# Refining a minibinder against a Campylobacter DUF3791 protein

The target is a DUF3791 domain-containing protein from Campylobacter sp.

Target sequence: MPLLLKLNFDIISLSFKMRKTMDEKISFCIFCIENTARSLGISGTKMYDKLEKSGLIDDYIFAHYDTLHTQSKEYIINDIKNALEAKGVR

Starting binder sequence: MELSEEEARAFRRIARLFRAMLREVSRETREPFEAAFESARSSGDLVGFFKVFRDLAKVVRARRQ

Modelled complex:
Amino acid sequence: MPLLLKLNFDIISLSFKMRKTMDEKISFCIFCIENTARSLGISGTKMYDKLEKSGLIDDYIFAHYDTLHTQSKEYIINDIKNALEAKGVR
Amino acid sequence: MELSEEEARAFRRIARLFRAMLREVSRETREPFEAAFESARSSGDLVGFFKVFRDLAKVVRARRQ
């Protein structure tokens, strides 16, 4: 593969990987919302509202995706509950 | 655009929450959100759909206050 063509392919490939990573983070975010909502016995829309107003969507779930998504469901749920409690969100 | 099974599942899950929130707003408010949702769904734009969902959630929160 000619060098210039390979560089263009690498740039396009990086763009696809960045898009794919964001899709995975969103899928993980929804996983967090639904499983924590089930654990707390509240609706998904209410769970989302709690997480969004406390900043935990962007500053926790997305920001720590690389580490958090490798953990067990139970660890993730408990960690989110602890984070909400620390923020004082009802 | 073709979606993985996980992405398609995420679309369906967000759509469920989105429809629940749509019921809390007027018909006039729904129209632009429904159009944006359909555009994102037909193009397979999960990132764009999530942004539309977050925007609707802001409107719903404002109405509850």
């Amino acid at each position: 593969m000619p060098l210039l063509l390979k560089l263009n392919f690498d740039i396009i490939s990086l763009s696809f990987k960045m898009r794919k990573t964001m899709d995975e983070k969103i899928s993980f975010c929804i996983f967090c919302i639904e499983n924590t909502a089930r654990s707390l016995g509240i609706s998904g829309t209410k769970m989302y509202d709690k997480l969004e107003k406390s900043g935990l969507i962007d500053d926790y779930i997305f920001a720590h995706y690389d580490t958090l998504h490798t953990q067990s469901k139970e660890y993730i749920i408990n960690d989110i509950k602890n984070a909400l409690e620390a923020k004082g969100v009802r | 655009m073709e979606l993985s099974e996980e992405e398609a599942r995420a679309f369906r899950r967000i759509a469920r929450l989105f429809r629940a929130m749509l019921r809390e707003v007027s018909r006039e408010t729904r129209e632009p959100f429904e159009a944006a949702f359909e555009s994102a769904r037909s193009s397979g734009d999960l990132v764009g759909f999530f942004k539309v969902f977050r925007d609707l959630a802001k409107v719903v929160r404002a109405r509850r206050q």

All structures and outcomes here are computed by a prediction model, not measured, and real binding may differ.

## 1. Binder positions 7 and 53

What happens when the binder takes Glu7 to Trp in helix 1 and Phe53 to Trp in helix 3?

Result: The candidate is predicted to bind much worse than the starting design. Glu7 forms a salt bridge with the target's Lys20 and lies against its like-charged Asp23, while Phe53 rests on the target's Tyr48. The model cannot place the altered binder reliably. Lost charge pairing or added bulk could be responsible, and the starting design stays.

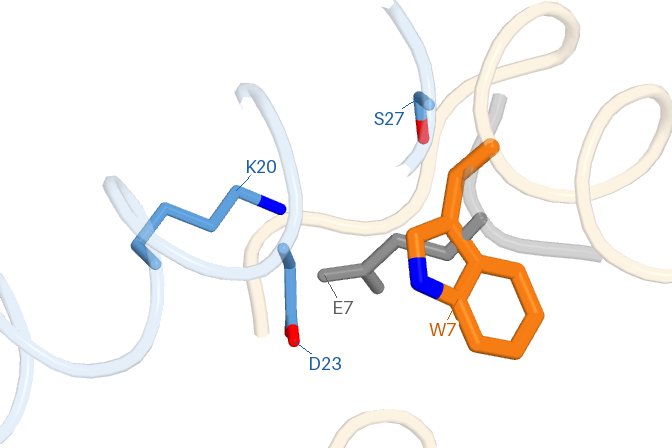
Glu7 to Trp, overlaid on the earlier pose near target Lys20, Asp23 and Ser27, with the old side chain gray, the new one orange and target residues blue. Only one of the repeated predictions is pictured each time, with dashes for its possible hydrogen bonds; the text follows the consensus of the predictions, so the two can differ.

## 2. Binder position 54

Can a neutral side chain serve in helix 3, with Arg54 to Gln?

Result: The predicted effect is strongly negative. Arg54 hydrogen-bonds to the target's Tyr48 and forms salt bridges with its Glu52 and Asp58. Glutamine keeps the hydrogen bond but not the charge pairing, which suggests that this acidic patch needs a positive partner. Elsewhere, binder Arg61 picks up target Glu52, and binder Asp45 loses target Arg19.

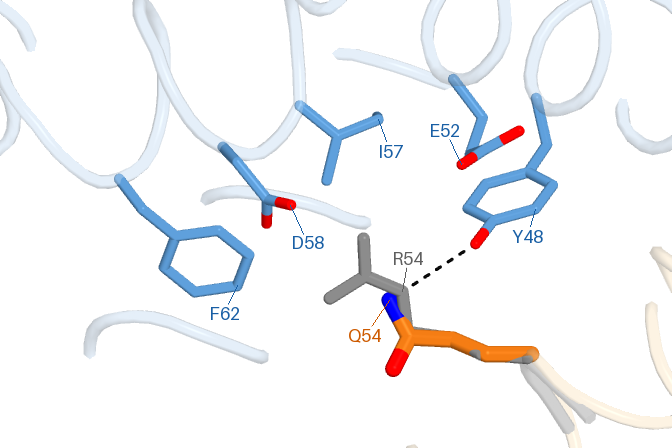
Arg54 to Gln, with target Tyr48, Glu52, Ile57, Asp58 and Phe62.

## 3. Binder positions 13 and 61

How does the binder fare with Arg13 to His in helix 1 and Arg61 to Asn in helix 3?

Result: It comes out far behind in the prediction. His13 still lies against the target's Ile30 and Glu34 but lacks arginine's salt bridge to Glu34. Asn61 only grazes the target's Asp49, with which Arg61 pairs. Losing these attractions together may explain the drop, though neither replacement is tested alone.

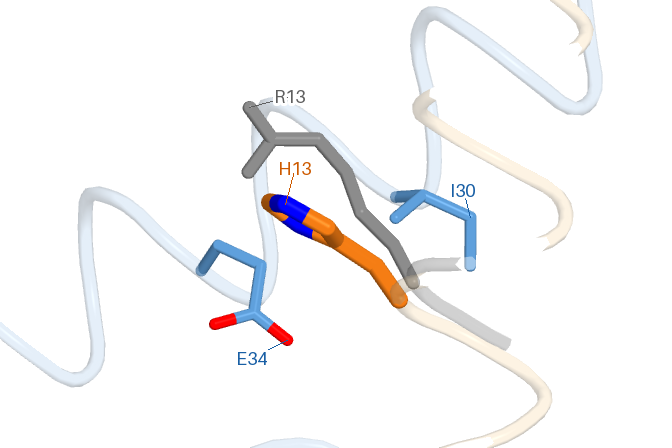
Arg13 to His, beside target Ile30 and Glu34.

## 4. Binder positions 21, 47 and 57

What follows from Met21 to Phe in helix 1, together with Val47 to Ile and Ala57 to Tyr in helix 3?

Result: This candidate is predicted to bind better and becomes the best design so far. Phe21 keeps methionine's contact with the target's Thr45 and also reaches its Tyr48. Ile47 adds the target's Arg19 to valine's contacts with Met22 and Ile26. Where alanine meets only the target's Tyr48, Tyr57 extends across its Asp49 and Glu52 too, hydrogen-bonding to Asp49. The salt bridge to Asp49 passes from binder Arg61 to Arg64.

Fuller coverage of the surface probably helps, but the credit belongs to the replacements as a group.

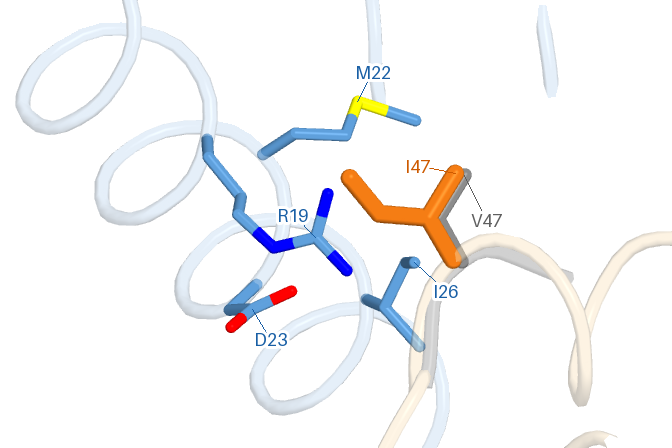
Val47 to Ile, among target Arg19, Met22, Asp23 and Ile26.

## 5. Binder position 47

What does a polar side chain do here in helix 3, with Ile47 to Asn?

Result: The replacement is expected to reduce affinity sharply. Ile47 nestles against the target's Arg19, Met22 and Ile26, whereas the asparagine version has no dependable binding pose. An amide is probably a poor match for the greasy methionine and isoleucine, since burying it costs hydrogen bonds to water.

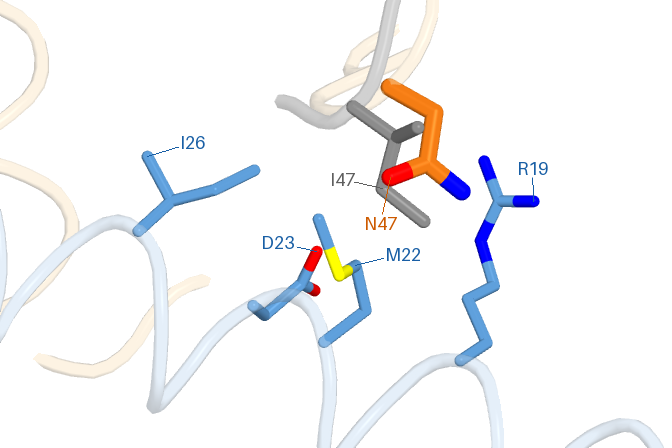
Ile47 to Asn, superimposed on the earlier pose with target Arg19, Met22, Asp23 and Ile26.

## 6. Binder position 61

What about Arg61 to Trp, late in helix 3?

Result: Predicted binding is much worse. By now Arg61 simply lies against the target's Lys53, and with tryptophan the complex becomes uncertain. So modest a contact does not explain so large a loss, although a rigid ring may fit poorly where a flexible chain can adjust.

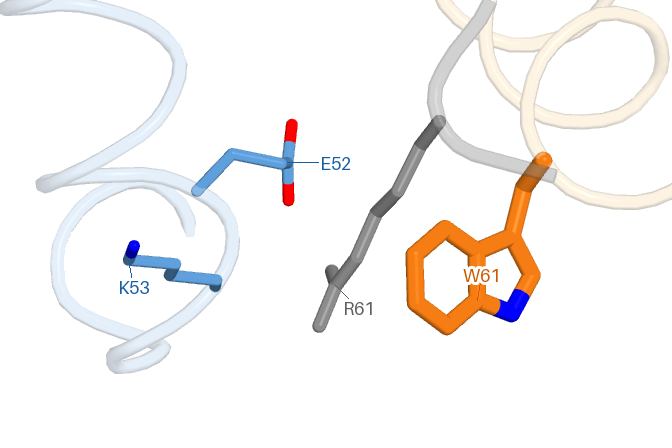
Arg61 to Trp, placed on the earlier pose near target Glu52 and Lys53.

## 7. Binder positions 21 and 64

How do Phe21 to Gln in helix 1 and Arg64 to Glu in helix 3 act together?

Result: Their predicted effect is heavily negative. Phe21 covers the target's Thr45 and Tyr48, and Arg64 pairs with its Asp49. The candidate's docking is too uncertain to read new contacts from. Glutamine gives up the aromatic surface and glutamate could repel Asp49, so either may contribute.

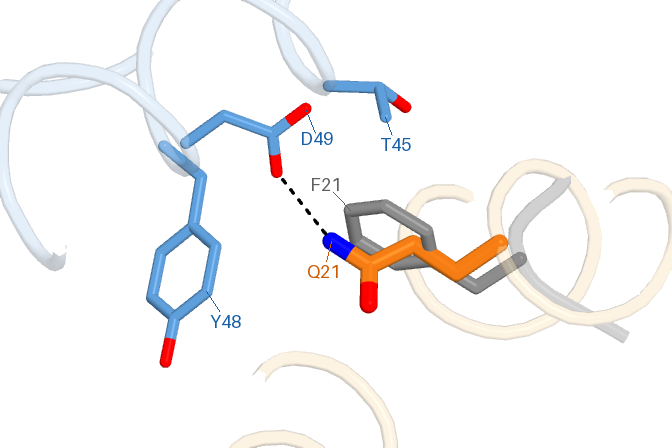
Phe21 to Gln, next to target Thr45, Tyr48 and Asp49.

## 8. Binder positions 6, 14 and 21

What if helix 1 carries Glu6 to Ala, Ile14 to Val and Phe21 to Ile?

Result: The candidate falls well behind in the prediction. The original residues touch the target's Ser27, its Ile30, and its Thr45 and Tyr48, respectively. Every replacement is smaller, and no trustworthy pose emerges. Thinner packing along the helix is a plausible cause.

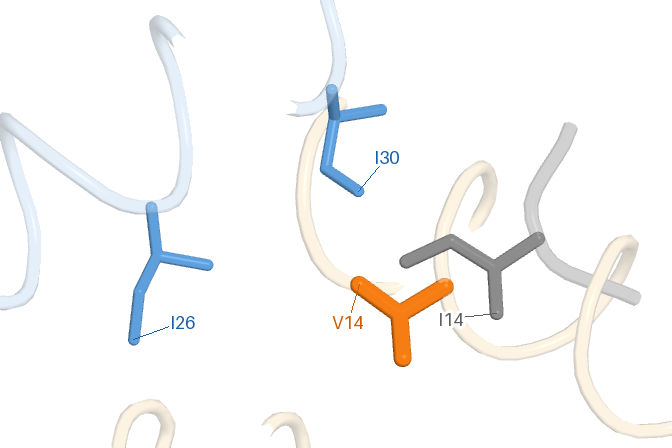
Ile14 to Val, with target Ile26 and Ile30.

## 9. Binder position 14

Does shape alone matter in helix 1, with Ile14 to Leu?

Result: The replacement is expected to enhance affinity, and it is carried forward. Both isomers contact the target's Ile30. Elsewhere, binder Ile47 gains target Asp23, while binder Glu6 leaves target Ser27. These shifts do not clearly explain the gain. Leucine branches farther from the backbone and generally favors helices, so it may seat more comfortably.

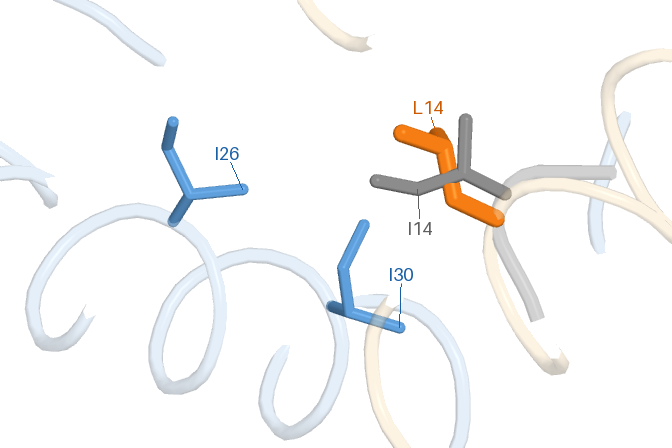
Ile14 to Leu, near target Ile26 and Ile30.

## 10. Binder positions 46 and 47

What comes of Leu46 to Asn with Ile47 to Trp, early in helix 3?

Result: The pair is predicted to bind far worse. Leu46 and Ile47 both press on the target's Asp23 and Ile26, and Ile47 also meets its Arg19 and Met22. The model finds no convincing arrangement for the candidate. Asparagine may weaken the nonpolar cover over Ile26, and tryptophan may crowd it.

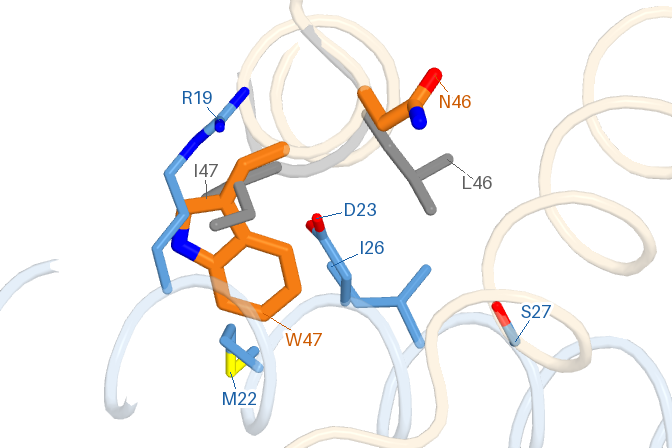
Leu46 to Asn and Ile47 to Trp, overlaid on the earlier pose with target Arg19, Met22, Asp23, Ile26 and Ser27.

## 11. Binder positions 54 and 57

How does helix 3 respond to Arg54 to His and Tyr57 to Lys?

Result: Affinity is expected to fall steeply. Arg54 and Tyr57 together engage the target's Tyr48, Asp49, Glu52 and Asp58, and without them the binder's placement is unclear. Lysine might suit the acids but has no ring to lay against Tyr48, while histidine is shorter than arginine and mostly neutral.

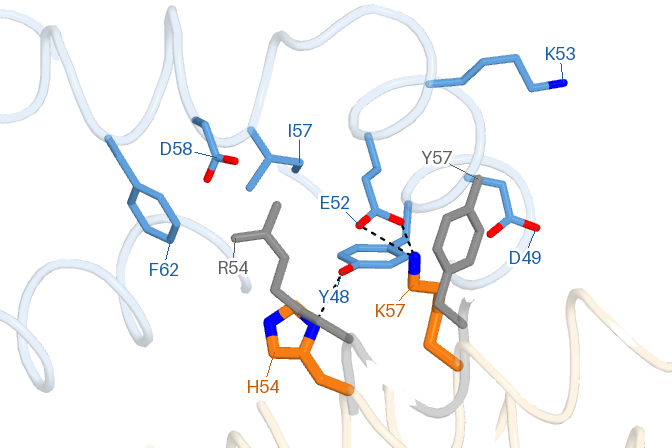
Arg54 to His and Tyr57 to Lys, with target Tyr48, Asp49, Glu52, Lys53, Ile57, Asp58 and Phe62.

## 12. Binder positions 47, 50 and 53

What is the effect of Ile47 to His, Phe50 to Val and Phe53 to Met, all in helix 3?

Result: In the prediction, this candidate trails by a wide margin. Ile47 covers the target around Met22 and Ile26, Phe50 meets its Ile26 and Phe62, and Phe53 its Tyr48. The new pose is unreliable. Adding polarity while removing aromatic rings probably erodes the hydrophobic center, though the individual costs are unknown.

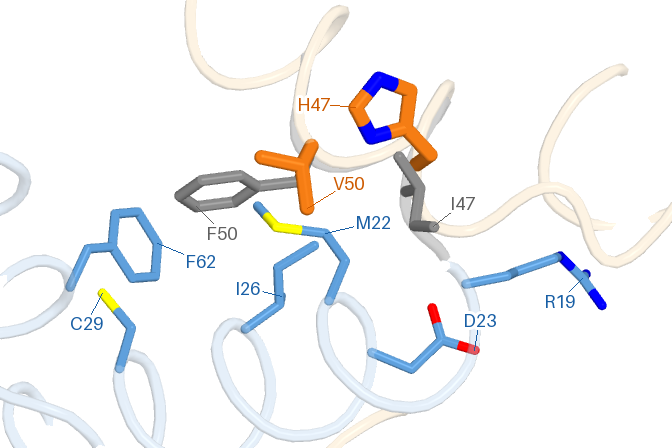
Ile47 to His and Phe50 to Val, set on the earlier pose with target Arg19, Met22, Asp23, Ile26, Cys29 and Phe62.

## 13. Binder position 54

What does a small hydroxyl side chain do in helix 3, with Arg54 to Ser?

Result: The predicted effect is large and negative, and no credible pose remains. Serine is uncharged and probably too short to reach arginine's partners, the target's Tyr48, Glu52 and Asp58. Glutamine at least preserves the bond to Tyr48, so both length and charge appear to matter.

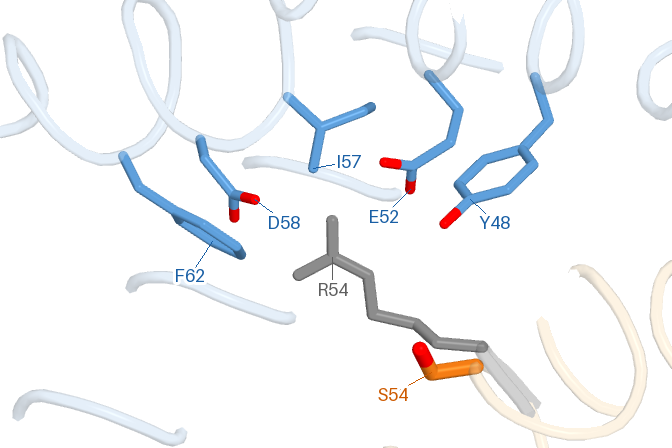
Arg54 to Ser, superimposed on the earlier pose near target Tyr48, Glu52, Ile57, Asp58 and Phe62.

## 14. Binder positions 46, 57 and 64

What happens with Leu46 to Glu, Tyr57 to Asp and Arg64 to His along helix 3?

Result: Much worse binding is predicted, with the docking left unresolved. Leu46 sits by the target's Asp23 and Ile26, Tyr57 spans its Tyr48, Asp49 and Glu52, and Arg64 pairs with Asp49. The candidate would put acids beside acids while dropping a positive charge, so repulsion is a reasonable inference.

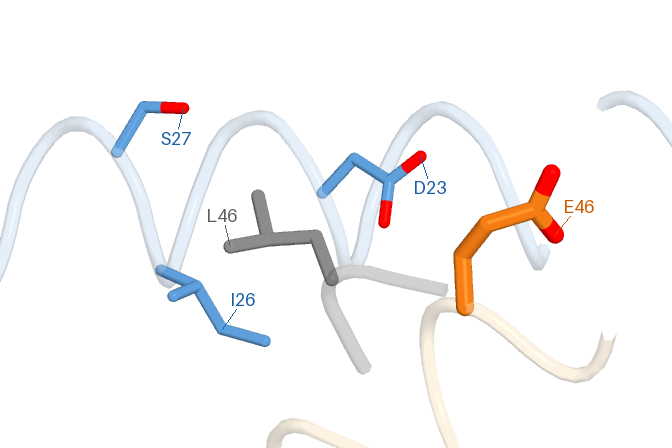
Leu46 to Glu, placed on the earlier pose with target Asp23, Ile26 and Ser27.

## 15. Binder positions 13 and 50

How do Arg13 to Tyr in helix 1 and Phe50 to Trp in helix 3 fare?

Result: The candidate comes out ahead in the prediction and is now the best design so far. Trp50 retains phenylalanine's contacts with the target's Ile26 and Phe62 and adds its Cys29, Ile30 and Ile57, apparently filling a hydrophobic hollow. Tyr13 stays against the target's Ile30 and Glu34, without arginine's salt bridge.

Binder Arg9 takes over pairing with target Glu34 from Arg13 and Arg16, despite nearing the target's like-charged Arg38. Binder Ala10 gains target Ile30, and binder Leu46 loses target Asp23. The broader packing is suggestive, but neither replacement is isolated.

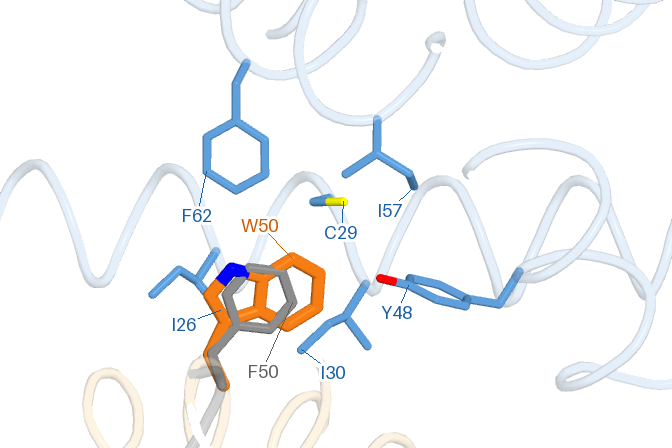
Phe50 to Trp, among target Ile26, Cys29, Ile30, Tyr48, Ile57 and Phe62.

## 16. Binder positions 14 and 54

What follows from Leu14 to Val in helix 1 with Arg54 to Glu in helix 3?

Result: The combination is expected to reduce affinity greatly, and it is not kept. Valine offers less reach toward the target's Ile30. Glutamate would face the target's Glu52 and Asp58 with a like charge where arginine forms salt bridges. The pose is uncertain, so both explanations are tentative.

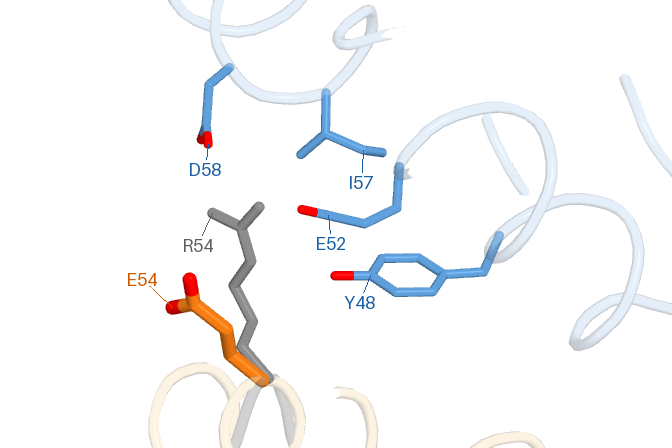
Arg54 to Glu, overlaid on the earlier pose with target Tyr48, Glu52, Ile57 and Asp58.

## What this target wants

Candidate 15 is the best overall, predicted to bind far better than the start. It carries Arg13 to Tyr, Ile14 to Leu, Met21 to Phe, Val47 to Ile, Phe50 to Trp and Ala57 to Tyr.

Final binder sequence: MELSEEEARAFRYLARLFRAFLREVSRETREPFEAAFESARSSGDLIGFWKVFRDLYKVVRARRQ

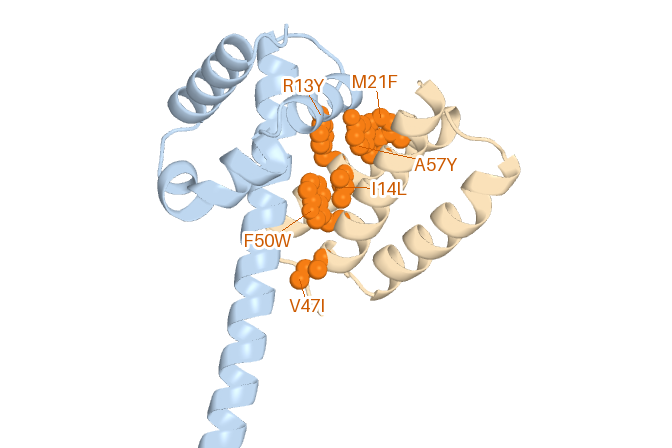
The final complex, with the target pale blue, the binder pale orange and side chains that differ from the start as orange spheres.

The predictions favor a well-filled hydrophobic center. Binder Trp50 lies among the target's Ile26, Cys29, Ile30, Ile57 and Phe62. Aliphatic Leu46 and Ile47 cover the target's Ile26, while binder Leu14 and Tyr13 cover its Ile30. The binder's aromatic Phe21, Phe53 and Tyr57 gather around the target's Tyr48.

They also favor long, positive side chains facing the target's acids. Binder Arg54, paired with Glu52 and Asp58, is the clearest case, while Arg64 meets Asp49 and Arg9 meets Glu34.

The predictions argue against replacing binder Arg54, putting asparagine at position 47 or putting tryptophan at 61. Combined replacements further suggest avoiding smaller or polar residues in the center and acids opposite the target's acidic patches.